# Nanobody variants against a ParE-like toxin domain

The target was a ParE-like toxin domain-containing protein from a Dehalococcoidia bacterium.

Target sequence: MKSRTEARFWRAVDRLTPEVRRRAGIAFRQFSEDPSTRSLEFKKVGEPSLCSVRVTDAVRALGYLEGDTITWFWIGLHDEYIRRIRTS

Starting nanobody, numbered sequentially along the chain: QVQLVESGGGLVQAEGSLRLSCLVSGDTFDFGDLGWYRQAPGKQREFVARIDFGGFTYYADSVRGRFTISKDNSKKTLYLQMGSLQPEDTAVYYCRLRLTGDYWGQGTQVTVSS

Structure prediction before any mutation:
Amino acid sequence: MKSRTEARFWRAVDRLTPEVRRRAGIAFRQFSEDPSTRSLEFKKVGEPSLCSVRVTDAVRALGYLEGDTITWFWIGLHDEYIRRIRTS
Amino acid sequence: QVQLVESGGGLVQAEGSLRLSCLVSGDTFDFGDLGWYRQAPGKQREFVARIDFGGFTYYADSVRGRFTISKDNSKKTLYLQMGSLQPEDTAVYYCRLRLTGDYWGQGTQVTVSS
Repeated sequence: MKSRTEARFWRAVDRLTPEVRRRAGIAFRQFSEDPSTRSLEFKKVGEPSLCSVRVTDAVRALGYLEGDTITWFWIGLHDEYIRRIRTS
Repeated sequence: QVQLVESGGGLVQAEGSLRLSCLVSGDTFDFGDLGWYRQAPGKQREFVARIDFGGFTYYADSVRGRFTISKDNSKKTLYLQMGSLQPEDTAVYYCRLRLTGDYWGQGTQVTVSS
């Protein structure tokens, strides 16, 4: 599994606290090593290929999976995550 | 502590080549967004290239096809291979790391003579 990142993903990262950014680094390292790591809860959450991983209890990241490549476009709080997966 | 140290700059003739290096000390090299930026005298700092933690590369239009960004995770080093250099490429080149923080190196001067 390969990861790409969009510019808007990094703008979302910039809005996170330093502690949440540190947790994101741990989560993406785990994802790179093994996407099936249970704490990540990596899963499809929308159409056609919208996927999520868990960064903390309150923070999720979203990407589109096409082939062997996931493109991360957003990271943020659970309330906004729920709105985004509902409208996909 | 995260520190970024650029090297490889210098004076080169037009149409020449240089390879810049950026050594990153710290624990987030593999999973950060790494990039090169440059600043010419009297101009704003501008994006040159970046490589994300999945290894995908992105380039400014002005350098596409001439510059290649890469990294070596085992050496914690980011590279910029610059070919077909022109006087307009003259600038201080900075490396940047983003994820757990926003870190910049001190820069390395590249001067391209005609």

All structures and effects described here were predicted by computation, and none was measured in an experiment.

## The target's helical face

T100S gave a predicted gain and became the current lead. In CDR3, Thr100 had only grazed the target's Arg21 and Arg22, and serine made similarly light contacts that extended to Pro18 and Gly25. The binder's neighbouring Leu99 gained packing against the target's Ala24 and Phe28, so removing a methyl group may have let the loop settle closer.

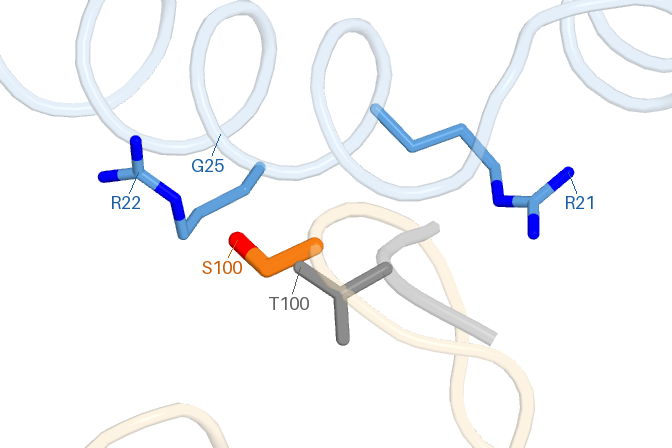
T100S, with the old side chain in gray, the new one in orange, and the target's Arg21, Arg22 and Gly25 in blue. Each close-up shows one of several predicted models, with close polar atoms joined by dashes; the discussion ignores those that don't recur across predictions.

T28D, in CDR1, was a predicted gain and was carried forward. Threonine had brushed the target's Arg29, whereas aspartate held no steady contact. Elsewhere, the binder's Asp33 gained a hydrogen bond to the target's Trp10 and its Asp52 came to rest against Arg4, while its Leu99 lost Val13 and Ala24. An acid could suit this arginine-rich surface, but no direct contact showed that here.

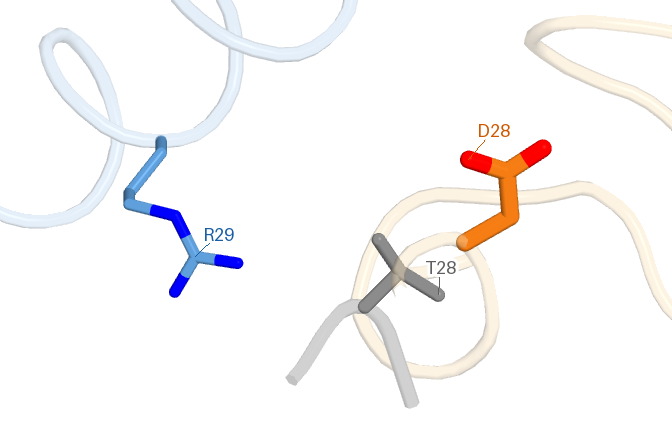
T28D near the target's Arg29.

## The Thr5 strand and the Trp10 helix

D33G+R50K brought a large predicted loss. The binder's Asp33 had hydrogen-bonded to and lain against the target's Trp10, and Arg50 in CDR2 had hydrogen-bonded to the target's Thr5 backbone. The variant could not be placed reliably. Glycine has no side chain and lysine lacks arginine's broad hydrogen-bonding head, so either change could have been responsible.

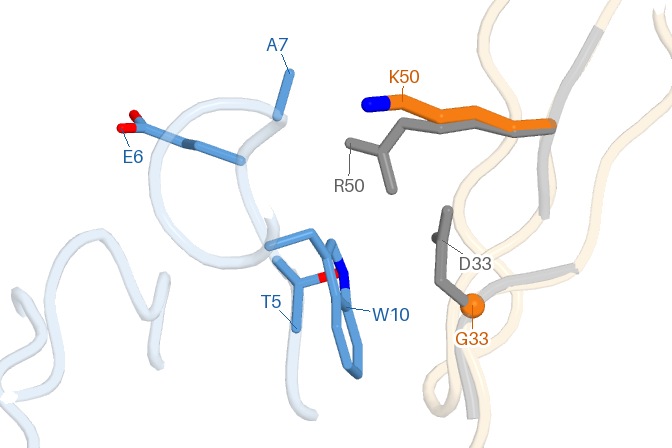
D33G+R50K laid onto the earlier design's pose, with the target's Thr5, Glu6, Ala7 and Trp10.

With Y58H, the predicted loss was large. Tyr58 in CDR2 had hydrogen-bonded to the target's Thr5 backbone, but histidine only skimmed that residue. The smaller ring probably fell short of the strand.

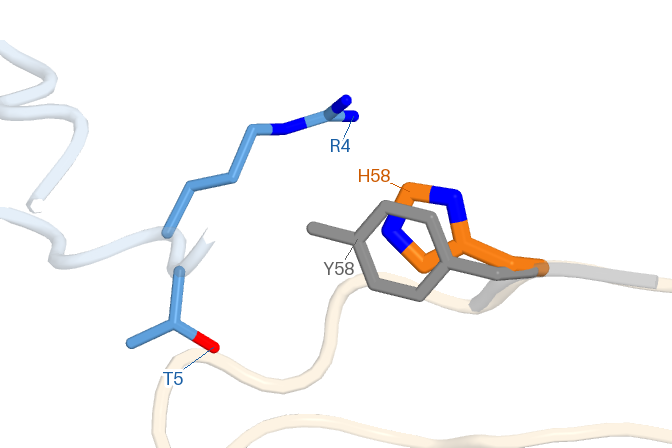
Y58H beside the target's Arg4 and Thr5.

R98S produced a large predicted loss. Arg98 in CDR3 had both leaned on the target's Trp10 and formed a salt bridge with its Asp14, and with serine no dependable binding mode emerged. A short, neutral side chain could presumably do neither job.

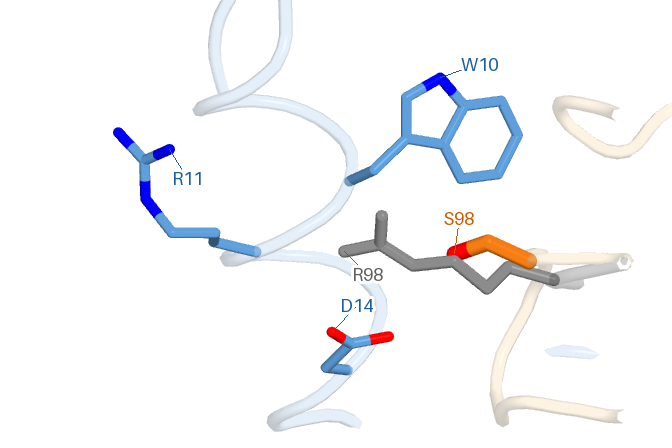
R98S laid onto the earlier design's pose, with the target's Trp10, Arg11 and Asp14.

Y58M came out as a large predicted loss. Methionine could not supply tyrosine's hydrogen bond to the target's Thr5 backbone, and the nanobody's placement became uncertain. A flexible chain was apparently a poor substitute for the ring.

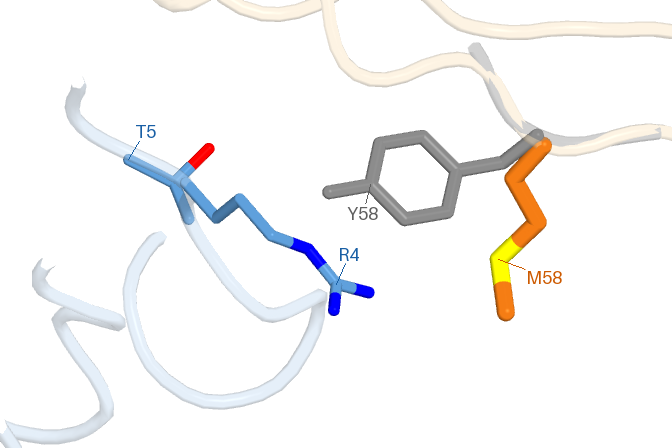
Y58M laid onto the earlier design's pose, with the target's Arg4 and Thr5.

Y58W yielded a predicted gain and became the current lead. Tryptophan gave up the hydrogen bond and instead lay against the target's Arg4 and Thr5, while the binder's Asp52 lost its contact with Arg4. The hydrogen bond was therefore dispensable. Taken with histidine and methionine, this suggested that the position needed a large aromatic side chain to reach the strand.

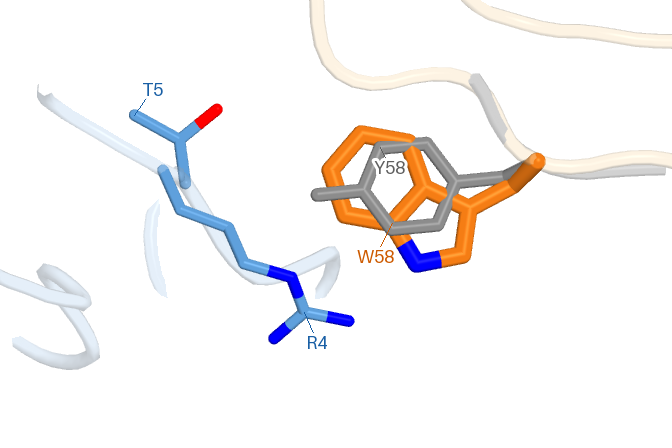
Y58W beside the target's Arg4 and Thr5.

## CDR1 and CDR3 along the helices

D30I+F31S led to a large predicted loss. Binder position 30 had no steady contact before or after. Phe31 had nestled against the target's Phe28, Arg29 and Ser32, of which serine kept only Arg29. CDR2 also rearranged: Gly54 gained a backbone hydrogen bond with the target's Ser3, but Asp52 lost packing with Thr5, and Phe56 with Ser3 and Thr69. The binder's Leu99 regained Val13 and Ala24. Losing the aromatic ring seemed the likelier cause, although the changes were not separated.

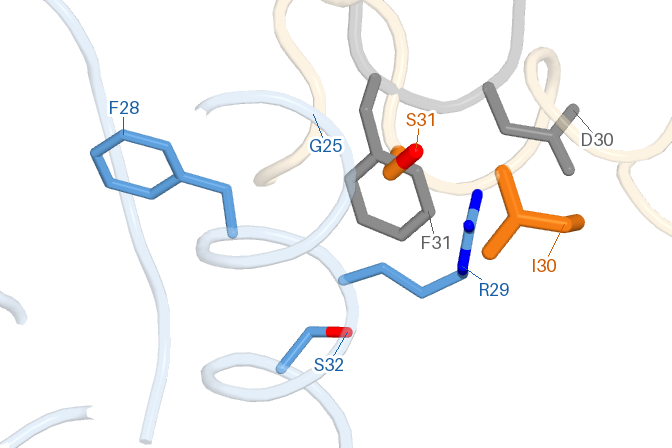
D30I+F31S with the target's Gly25, Phe28, Arg29 and Ser32.

For G32M, the result was a large predicted loss. Gly32 in CDR1 had sat at the edge of the target's Trp10, and with methionine the complex had no trustworthy arrangement. There may have been no room for a side chain among the current lead's surrounding residues.

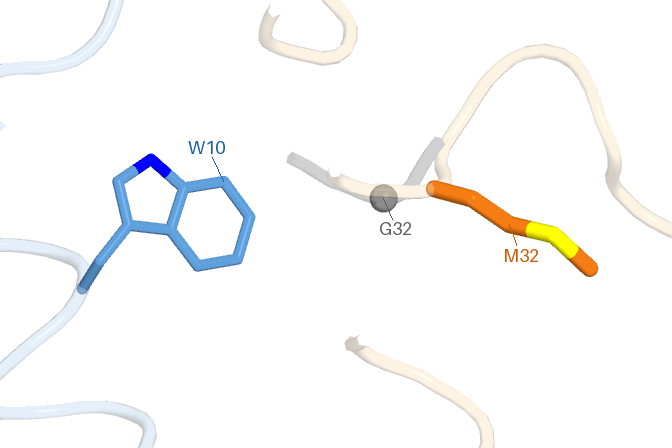
G32M near the target's Trp10.

L99Y+G101S registered a large predicted loss. In CDR3, Leu99 had rested on the target's Trp10 and Gly25. Tyrosine left both, kept the main-chain hydrogen bond to Arg21, leaned on that residue and added hydrogen bonds to the Arg21 and Arg22 backbone. Ser101 only grazed Arg21, as glycine had. The binder's Phe31 lost the target's Ser32, and its Asp102 moved away from the like-charged Asp14. The added hydrogen bonds did not save the variant; tyrosine's bulk or the loss of a flexible glycine may have strained the loop.

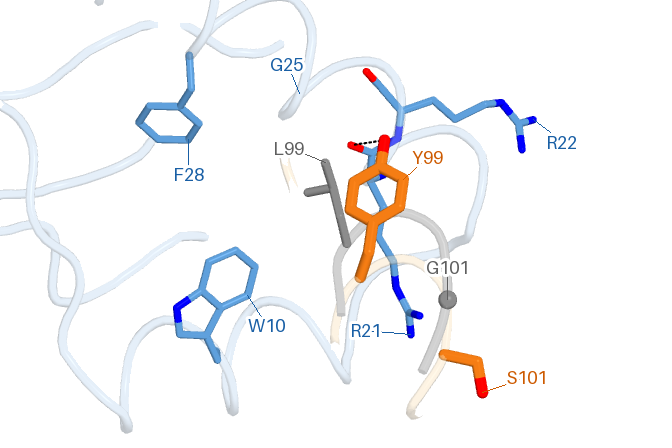
L99Y+G101S with the target's Trp10, Arg21, Arg22, Gly25 and Phe28.

D28T, which restored the starting residue, was a large predicted loss. The binder's Asp28 had no steady contact, yet with threonine the nanobody could no longer be positioned with confidence. The contacts did not explain this, though it agreed with the earlier preference for aspartate.

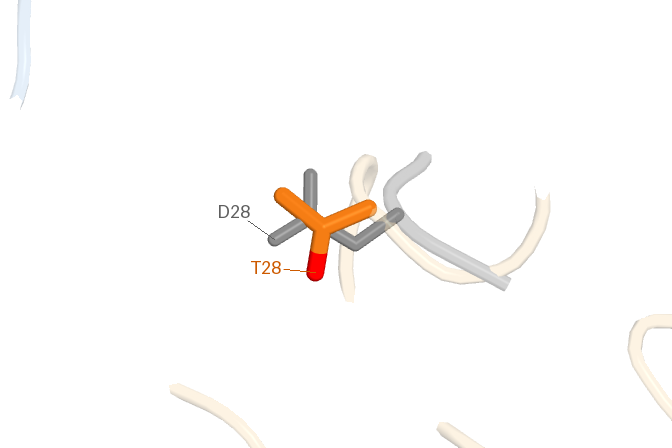
D28T, with no target residue close enough to be drawn.

G32F resulted in a large predicted loss. Replacing the glycine beside the target's Trp10 with a rigid ring left the binding mode unresolved. As with methionine, local crowding was a plausible reason.

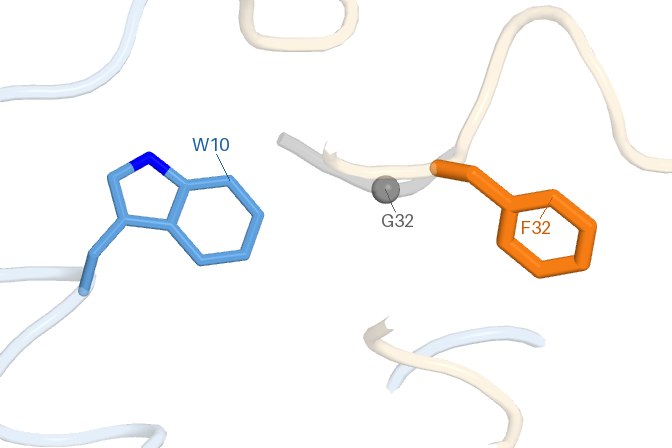
G32F near the target's Trp10.

## CDR2 and the surroundings of Trp10

D52T showed a large predicted loss. Asp52 in CDR2 had lain against the target's Thr5 and hydrogen-bonded to both its backbone and its side chain. Threonine gave no reliable complex, probably because a hydroxyl on a branched side chain could not reproduce the carboxylate's geometry.

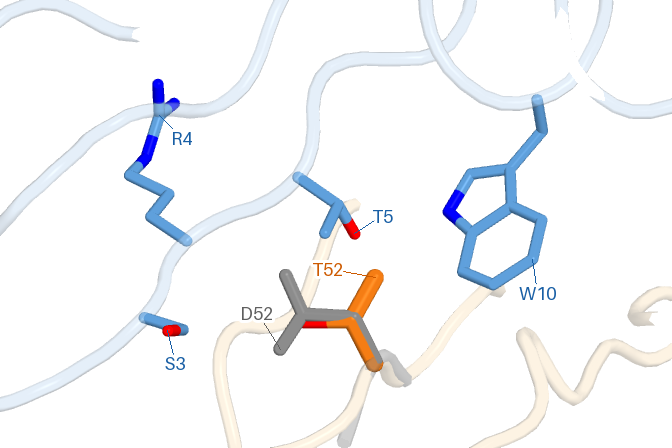
D52T laid onto the earlier design's pose, with the target's Ser3, Arg4, Thr5 and Trp10.

G32M+L99G delivered a predicted gain and became the current lead. Met32 only brushed the target's Trp10, while Gly99 traded leucine's packing and main-chain hydrogen bond for light contacts with Trp10, Val13 and Arg21. The notable differences lay in CDR1, where Asp28 and Asp30 formed salt bridges with the target's Arg29, and Phe31 shifted from the target's Arg29 and Ser32 toward Phe9. The binder's Arg50 lost a hydrogen bond to Thr5 but still held its backbone.

Since G32M alone had been a large predicted loss, removing Leu99 probably made room for methionine and let CDR1 reseat. L99G was never tried alone, so whether methionine added anything remained open.

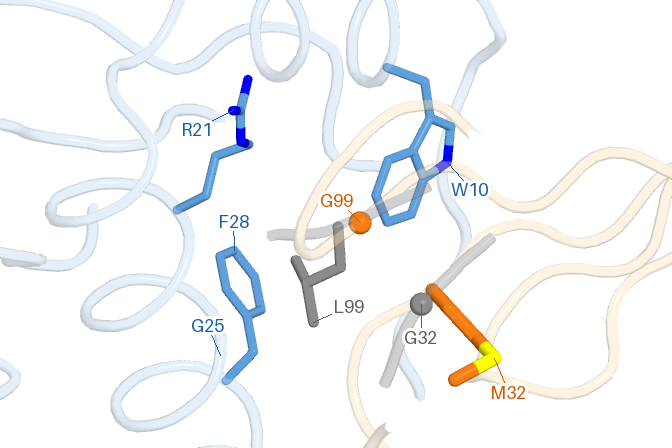
G32M+L99G with the target's Trp10, Arg21, Gly25 and Phe28.

F53L left the prediction essentially unchanged and was not kept. Phe53 in CDR2 had spanned the target's Ser3, Thr5, Trp10 and Phe28, whereas leucine retained only Thr5 and Phe28. Hydrophobic contact with those residues was apparently enough.

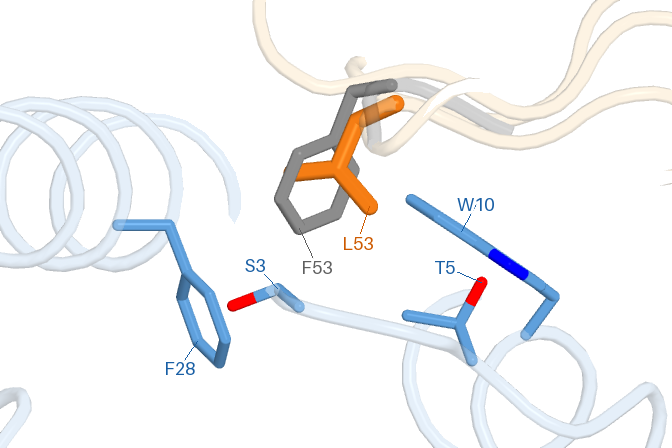
F53L with the target's Ser3, Thr5, Trp10 and Phe28.

D52G caused a large predicted loss. Glycine removed the side chain that had gripped the target's Thr5, and no convincing placement remained. Together with the threonine variant, this pointed to the carboxylate as an anchor on the strand.

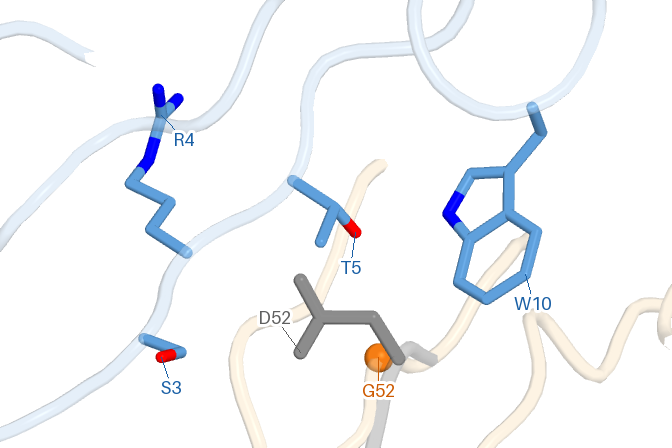
D52G laid onto the earlier design's pose, with the target's Ser3, Arg4, Thr5 and Trp10.

M32W made no appreciable predicted difference, and the current lead stood. Tryptophan, like methionine, only skimmed the target's Trp10. The binder's Asp28 lost its salt bridge with Arg29, and its Phe31 lost Val13. Tolerance of so large a ring supported the idea that Gly99 had opened up space.

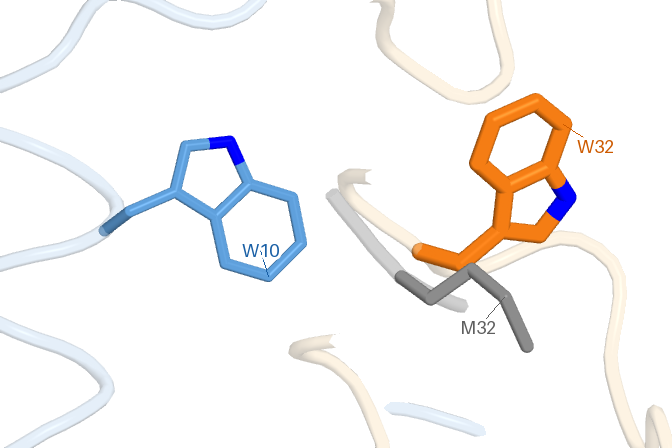
M32W near the target's Trp10.

## The interface as a whole

The best design carried T28D+G32M+Y58W+L99G+T100S. It was a large predicted gain over the start, with a confidently modelled interface.

Final nanobody: QVQLVESGGGLVQAEGSLRLSCLVSGDDFDFMDLGWYRQAPGKQREFVARIDFGGFTWYADSVRGRFTISKDNSKKTLYLQMGSLQPEDTAVYYCRLRGSGDYWGQGTQVTVSS

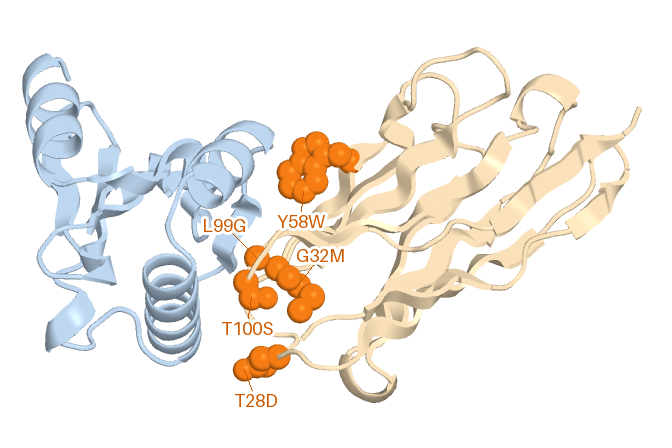
The whole final complex, with the target in pale blue, the binder in pale orange, and the side chains that differ from the start as orange spheres.

Along the target's strand, the predictions favored aspartate at binder position 52 to hydrogen-bond with Thr5, and a large aromatic at 58, best tryptophan, over Arg4 and Thr5. Either phenylalanine or leucine served at 53. On the helices, they favored Arg98 spanning the target's Trp10 and Asp14, Asp28 facing its Arg29, and serine over threonine at 100. The binder's Phe31, seated among the helices, and its Asp30, Asp33 and Arg50 also looked worth keeping, though they were changed only in pairs.

The predictions argued against threonine or glycine at 52, histidine or methionine at 58, serine at 98, and tyrosine at 99 combined with serine at 101. They also disfavored a bulky residue at 32 alongside Leu99; that bulk was tolerated only with glycine at 99.